Researcher: The target is a LysR family transcriptional regulator from Candidatus Altarchaeota, possibly just one domain of it. Its sequence is MKPRARIWIEDRGKPLFGDGKIALLETIEWFGSMNRAAQEFGMSYLHAQKKIKTLEKRLGVKLVETTVGGKHGGGSKLTGKGRRLIKNYKKFRDEVDAVMQKMWDLLLQRRASPSL

The starting binder is a nanobody, numbered sequentially along the chain: EVQLVESGGGLVQPGGSLRLSCAASGVTLPVFAMGWFRQAPGKGREFVATHRTLNGESRTNYADSVKGRFTISRDNAGNSVYLQMNSLRAEDTAVYYCLFAIRKGPGSQGLDGYWGQGTQVTVSS

Folding the sequences together gives this model.
Amino acid sequence: MKPRARIWIEDRGKPLFGDGKIALLETIEWFGSMNRAAQEFGMSYLHAQKKIKTLEKRLGVKLVETTVGGKHGGGSKLTGKGRRLIKNYKKFRDEVDAVMQKMWDLLLQRRASPSL
Amino acid sequence: EVQLVESGGGLVQPGGSLRLSCAASGVTLPVFAMGWFRQAPGKGREFVATHRTLNGESRTNYADSVKGRFTISRDNAGNSVYLQMNSLRAEDTAVYYCLFAIRKGPGSQGLDGYWGQGTQVTVSS
């Protein structure tokens, strides 16, 4: 049995980002294009752009760079801060998952010894 | 652990064909998408094609530069992805990488990307 949780980061009492926005940012890096990333998530370019711009405004940093180019030459990539955000969040997520698993395993051991 | 093994690259003349294969092992979680990317010498990695199933339908996307010449497909088990490359041109010369984007859990919005080692495709007369 593996415990699972939905986790998100809040700022000033409002949701800021979680697994979903991190996955969108990572996909932008993989494809080099916000438009193609949006297509994979089944959302419009404008919706994806708004989600990213809102996050950037609330964080006070740029996460995505857009290059204006010719056919097939323009695109999007993450900034250094964008890549660090993904790395740090994924590390945080992995550590939380490990702690949840450890605590779940301890509960199974306590079920074998209920009085302690 | 997820491991990807690519094969099918090689040297081919302009106008020729190649079929790339990518076999995944250790996949125990839902696959969000499978794809092919390429990197030519001195250039960044670029998108070639993706495949995913949405609501029981296959959805594919192609870079404009390969549309009509390349076809992405998968096996029924979903652990292998293929790229049929026809009418090859010198500008298709690159290292080709497969990507599996896999959910972190059955109900998770989170993704992990797994990349193959790359297979060289060289189109030269």

What is the site like?

Modeller: It is mostly helical, with the target's aromatic W30, F31 and F41 lying among charged residues such as D19, E40, K90 and D94. Every structure and outcome here is computed, and none has been tested by experiment. Each round is compared with the baseline, the best design so far.

Researcher: What does T50N, in CDR2, do to predicted affinity?

Modeller: Lowers it sharply. The binder's T50 rests against the target's F31 and hydrogen bonds to E40. With asparagine, no reliable binding pose emerges, so its contacts are unknown. Threonine's compact, branched shape may suit this spot between a ring and a carboxylate. T50 stays.

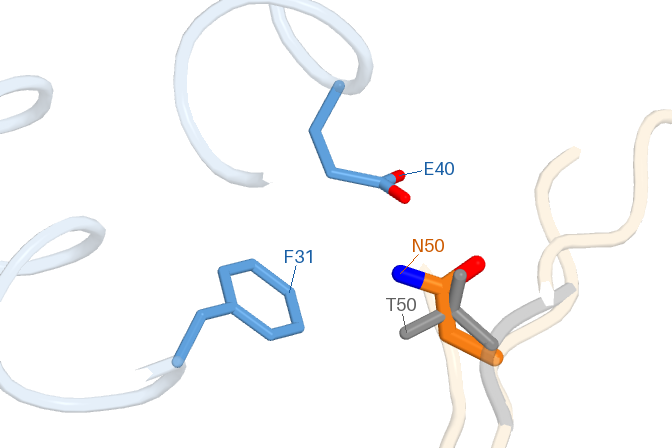
T50N, overlaid on the earlier design's pose near F31 and E40, with the old side chain gray, the new one orange and target residues blue. The close-ups each come from a single predicted structure, whose polar contacts are dashed; some don't hold up in repeat predictions, and the text doesn't count them.

Researcher: Is the L99N version, edited in CDR3, predicted to bind better than the baseline?

Modeller: No, far more poorly. The binder's L99 lies against the target's W30, and the variant again has no dependable pose. A polar amide is probably a poor substitute for leucine beside that large ring. L99 stays.

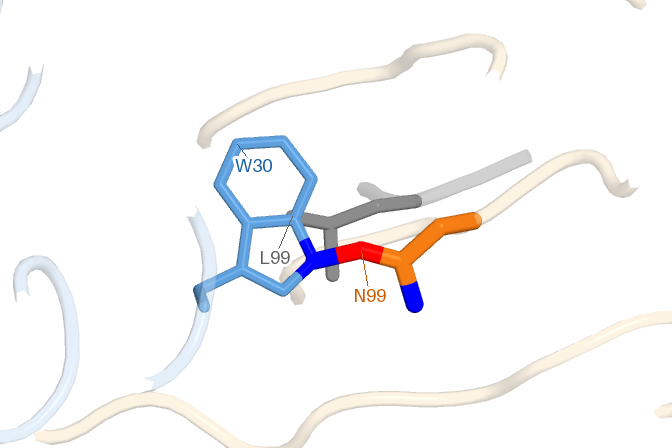
L99N beside the target's W30.

Researcher: How would you rate A101M, also in CDR3, for predicted affinity?

Modeller: Strongly positive, most likely. Alanine touches only the target's W30, while methionine reaches F31 too. Its long, flexible, nonpolar chain plausibly fills space along both rings. The binder's L111 loses contact with W30, but the edit still joins the baseline.

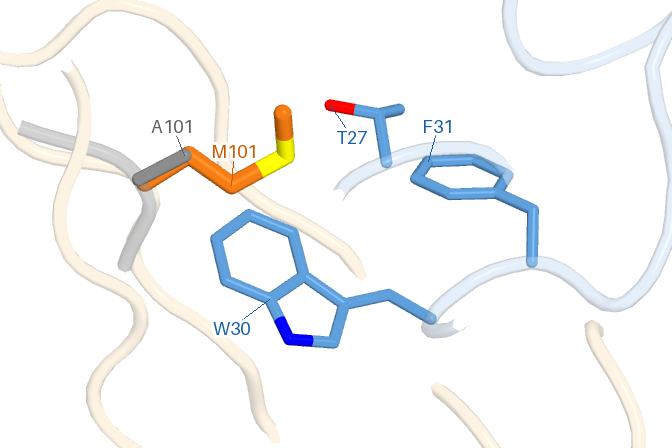
A101M with the target's T27, W30 and F31.

Researcher: What is the predicted effect of T53I, in CDR2?

Modeller: Neutral. Neither threonine nor isoleucine makes lasting contact with the target, so the extra hydrophobic surface seems to have nothing to cover. The baseline keeps T53.

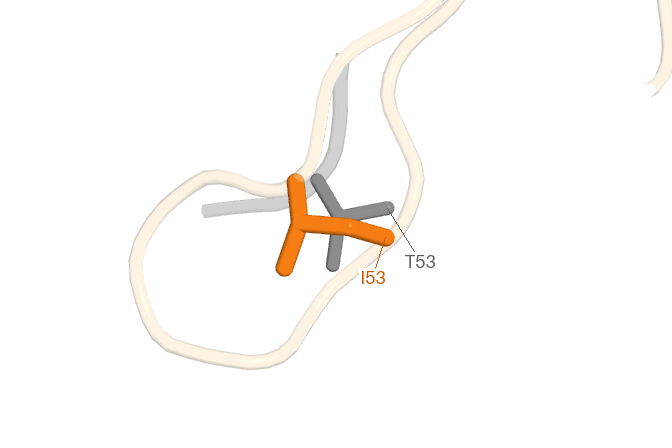
T53I, with no target residue near enough to draw.

Researcher: What does G110L, in CDR3, do to modelled affinity?

Modeller: Raises it. Glycine only grazes the target's D19, whereas leucine nestles against D19, I22, Y89 and R93. The binder's L111 also regains W30. The gain probably comes from covering the nonpolar surfaces of I22 and Y89, along with the carbon portions of their charged neighbours. L110 is carried forward.

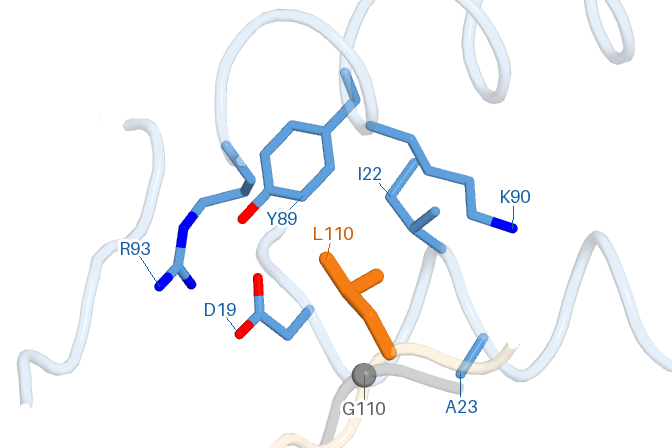
G110L among the target's D19, I22, A23, Y89, K90 and R93.

Researcher: Is the L111R version, next door, expected to be a better binder than the baseline?

Modeller: No, a much poorer one. Arginine keeps leucine's contact with the target's W30 and its backbone hydrogen bond to K90. It adds a salt bridge to E40, as does the binder's R52. But the binder's T50 loses both its packing and its hydrogen bond with E40, and its F32 leaves the target's F41. The new charge may disrupt a better arrangement around E40. L111 stays.

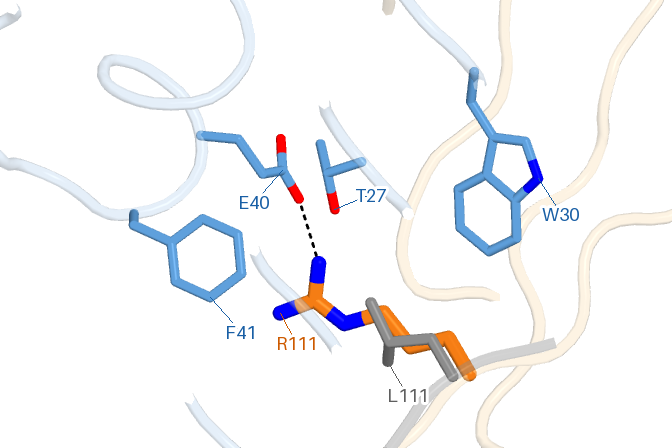
L111R with the target's T27, W30, E40 and F41.

Researcher: Rate Q109H, in the same loop, for predicted affinity.

Modeller: Null, most likely. Glutamine lies against the target's D19 and G20 and hydrogen bonds to the G20 backbone. Histidine keeps only the D19 contact, which suggests that the hydrogen bond is worth little. The edit is not kept.

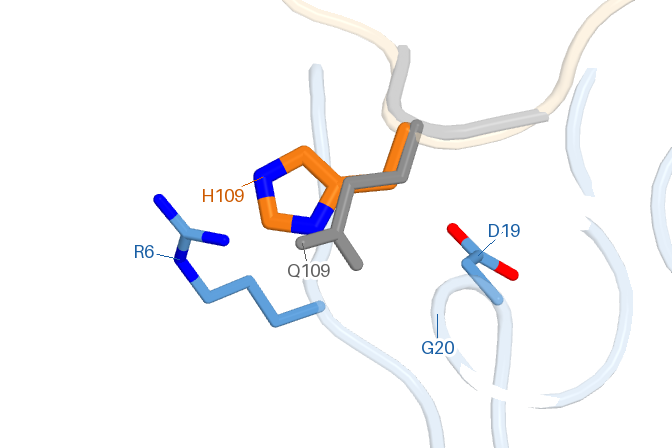
Q109H near the target's R6, D19 and G20.

Researcher: What is the computed effect on binding of G105Y and Q109G together, both in CDR3?

Modeller: Positive. Position 105 goes from no stable contact to a tyrosine that leans on the target's R4 and hydrogen bonds to R93. G109 gives up glutamine's hydrogen bond and just brushes D19 and A23, while the binder's F32 loses contact with E40. Tyrosine suits arginine neighbours, offering a flat ring and a polar tip, but neither edit is tried alone, so the credit belongs to the pair. Both enter the baseline.

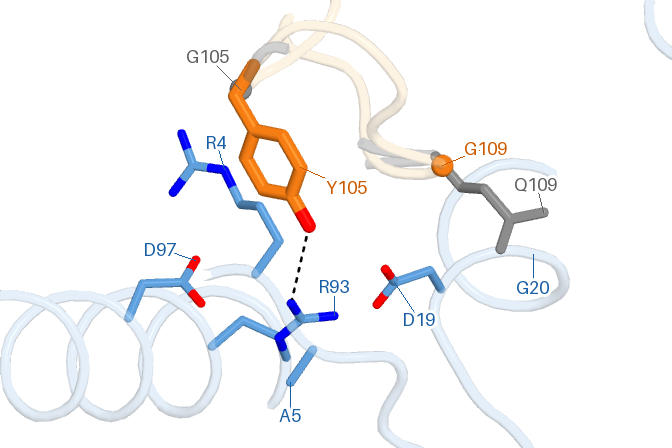
G105Y and Q109G with the target's R4, A5, D19, G20, R93 and D97.

Researcher: What do M101W and L111Y together do to predicted affinity?

Modeller: They lower it greatly. In the baseline, M101 touches the target's T27, W30 and F31; tryptophan keeps only the two rings. Y111 holds the backbone bond to K90 but trades W30 for A23 and F41. Elsewhere, the binder's W115 loses W30, its F32 loses F41, and its L99 shifts from F31 to W30. Two bigger, stiffer side chains may crowd this patch, though their effects can't be separated. Neither is kept.

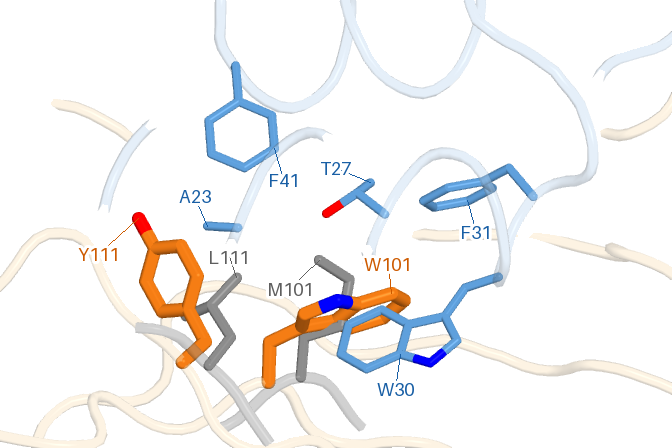
M101W and L111Y with the target's A23, T27, W30, F31 and F41.

Researcher: Is the T50H version predicted to outdo the baseline?

Modeller: No, it binds far more poorly in the model. Like threonine, histidine contacts the target's F31 and E40 and hydrogen bonds to E40, so its own contacts don't explain the drop. The binder's F32 and R52 gain contacts, but its Y62 loses a backbone hydrogen bond to the target's R36, and its L99 loses F31. Taken with asparagine, this suggests that threonine's size and shape matter beyond its hydrogen bonding. T50 remains.

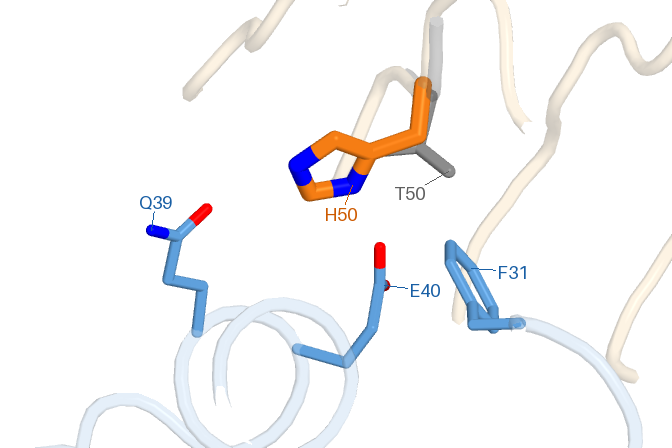
T50H with the target's F31, Q39 and E40.

Researcher: How does G109R rate for modelled affinity?

Modeller: Null, most likely. Like glycine, arginine only skims the target's D19 and A23, and it grazes G20 as well. No salt bridge forms with D19, so a nearby opposite charge is apparently not enough. G109 stays.

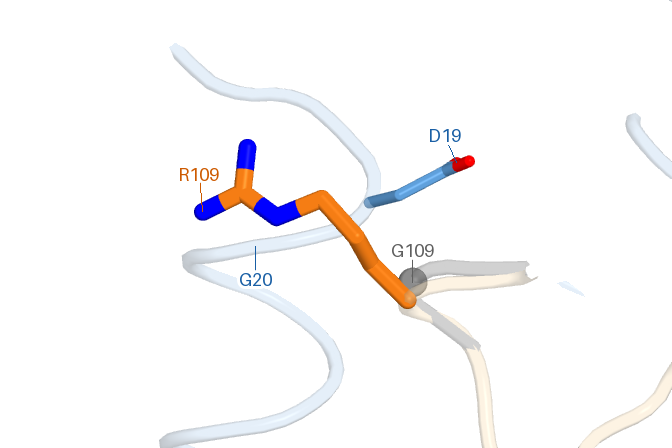
G109R near the target's D19 and G20.

Researcher: And the predicted effect of G109N?

Modeller: Neutral. Asparagine settles against the target's D19 more fully than glycine does, with no evident benefit. This position seems to contribute little through its side chain, and the baseline is unchanged.

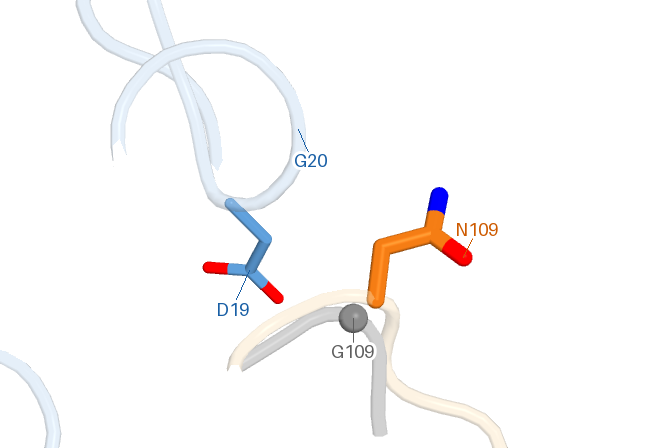
G109N beside the target's D19 and G20.

Researcher: What do F32I, in CDR1, and G109S together do to expected affinity?

Modeller: They lower it. The binder's F32 rests on the target's F41, while isoleucine has no lasting contact. S109 gains a hydrogen bond to the G20 backbone, and the binder's R52 and Y105 add interactions, but its Y62 loses the target's R36, L99 loses F31 and M101 loses T27. Since position 109 tolerates other residues, I suspect the missing aromatic ring, though that edit isn't isolated. Both are dropped.

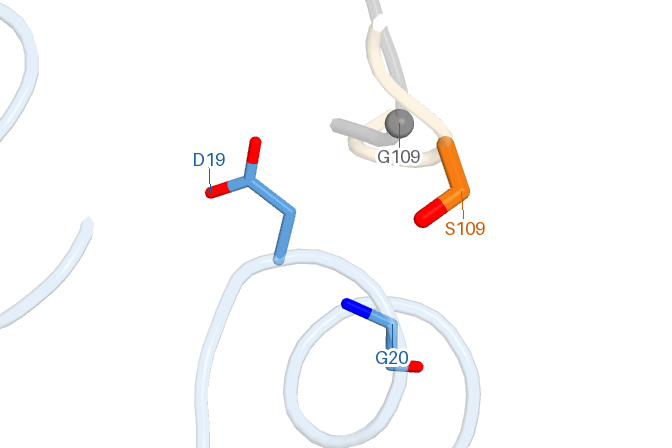
G109S near the target's D19 and G20.

Researcher: Is the version with R52Y in CDR2 and K104D in CDR3 a better binder than the baseline, by prediction?

Modeller: No, a poorer one. R52 hydrogen bonds to the backbone of the target's E40, whereas tyrosine only rests against that residue. K104 forms a salt bridge with the target's D94; aspartate loses it and puts a negative charge near D97. The binder's L99 also loses F31, and new contacts from its F32, L54 and N61 don't make up the difference. Charge repulsion is a plausible cause, but either edit could be responsible. Neither is kept.

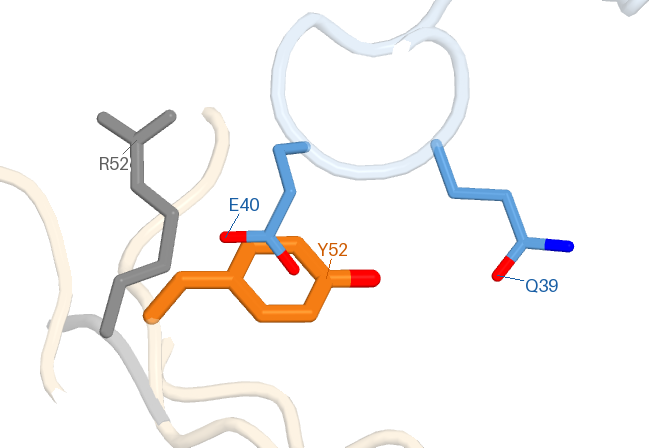
R52Y with the target's Q39 and E40.

Researcher: Rate L111F for predicted affinity.

Modeller: Null, most likely. Phenylalanine keeps the contact with the target's W30 and the backbone bond to K90, and adds A23 and F41. A nonpolar ring seems to fit here, but touching more residues brings no clear gain. L111 stays.

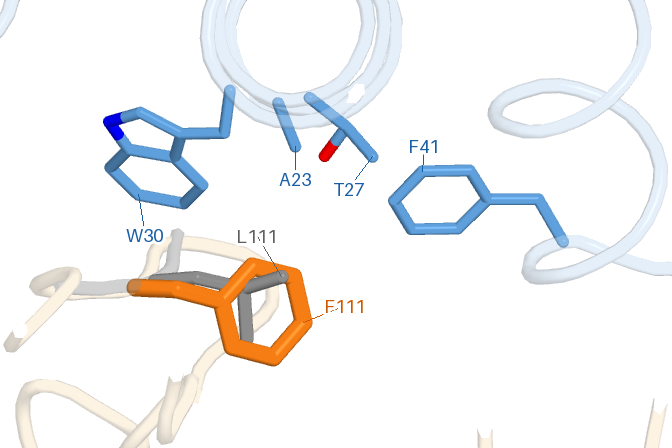
L111F with the target's A23, T27, W30 and F41.

Researcher: Which design comes out best overall?

Modeller: The one carrying A101M, G105Y, Q109G and G110L. It is predicted to bind far better than the start, with a confidently modelled interface. Its sequence is EVQLVESGGGLVQPGGSLRLSCAASGVTLPVFAMGWFRQAPGKGREFVATHRTLNGESRTNYADSVKGRFTISRDNAGNSVYLQMNSLRAEDTAVYYCLFMIRKYPGSGLLDGYWGQGTQVTVSS

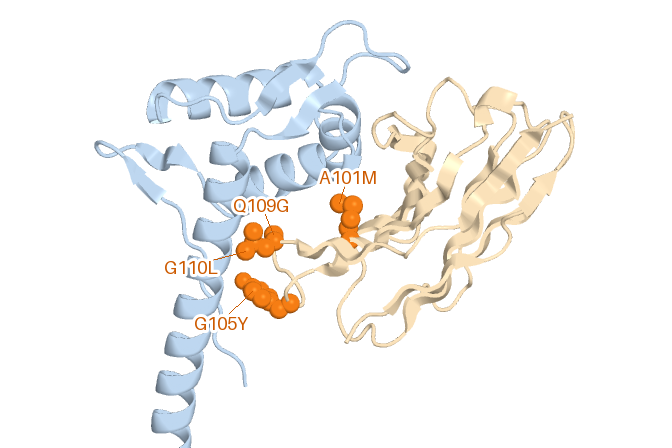
The final complex, with the target pale blue, the binder pale orange and the side chains that differ from the start as orange spheres.

Researcher: So what does this target want from a binder?

Modeller: The predictions favor nonpolar cover for the target's W30 and F31, supplied by the binder's L99, flexible M101 and L111, where phenylalanine does about as well. The framework's F37, F47 and W115 lie on the same rings, though they are never varied. The predictions also favor leucine at 110 against the target's I22 and Y89, and a compact threonine at 50 bonding to E40.

Around that core, the favored design has F32 on the target's F41, R52 at the E40 backbone, K104 paired with D94, and Y105 by R4 and R93, though the evidence for each comes from paired edits. The binder's D112 also pairs with the target's K90. Positions 53 and 109 look tolerant.

The predictions argue against asparagine at 99, asparagine or histidine at 50, and arginine at 111. Less firmly, they warn against bulky rings at both 101 and 111, and a negative charge facing the target's D94 and D97. An added salt bridge or hydrogen bond is no sure gain if the surrounding packing suffers.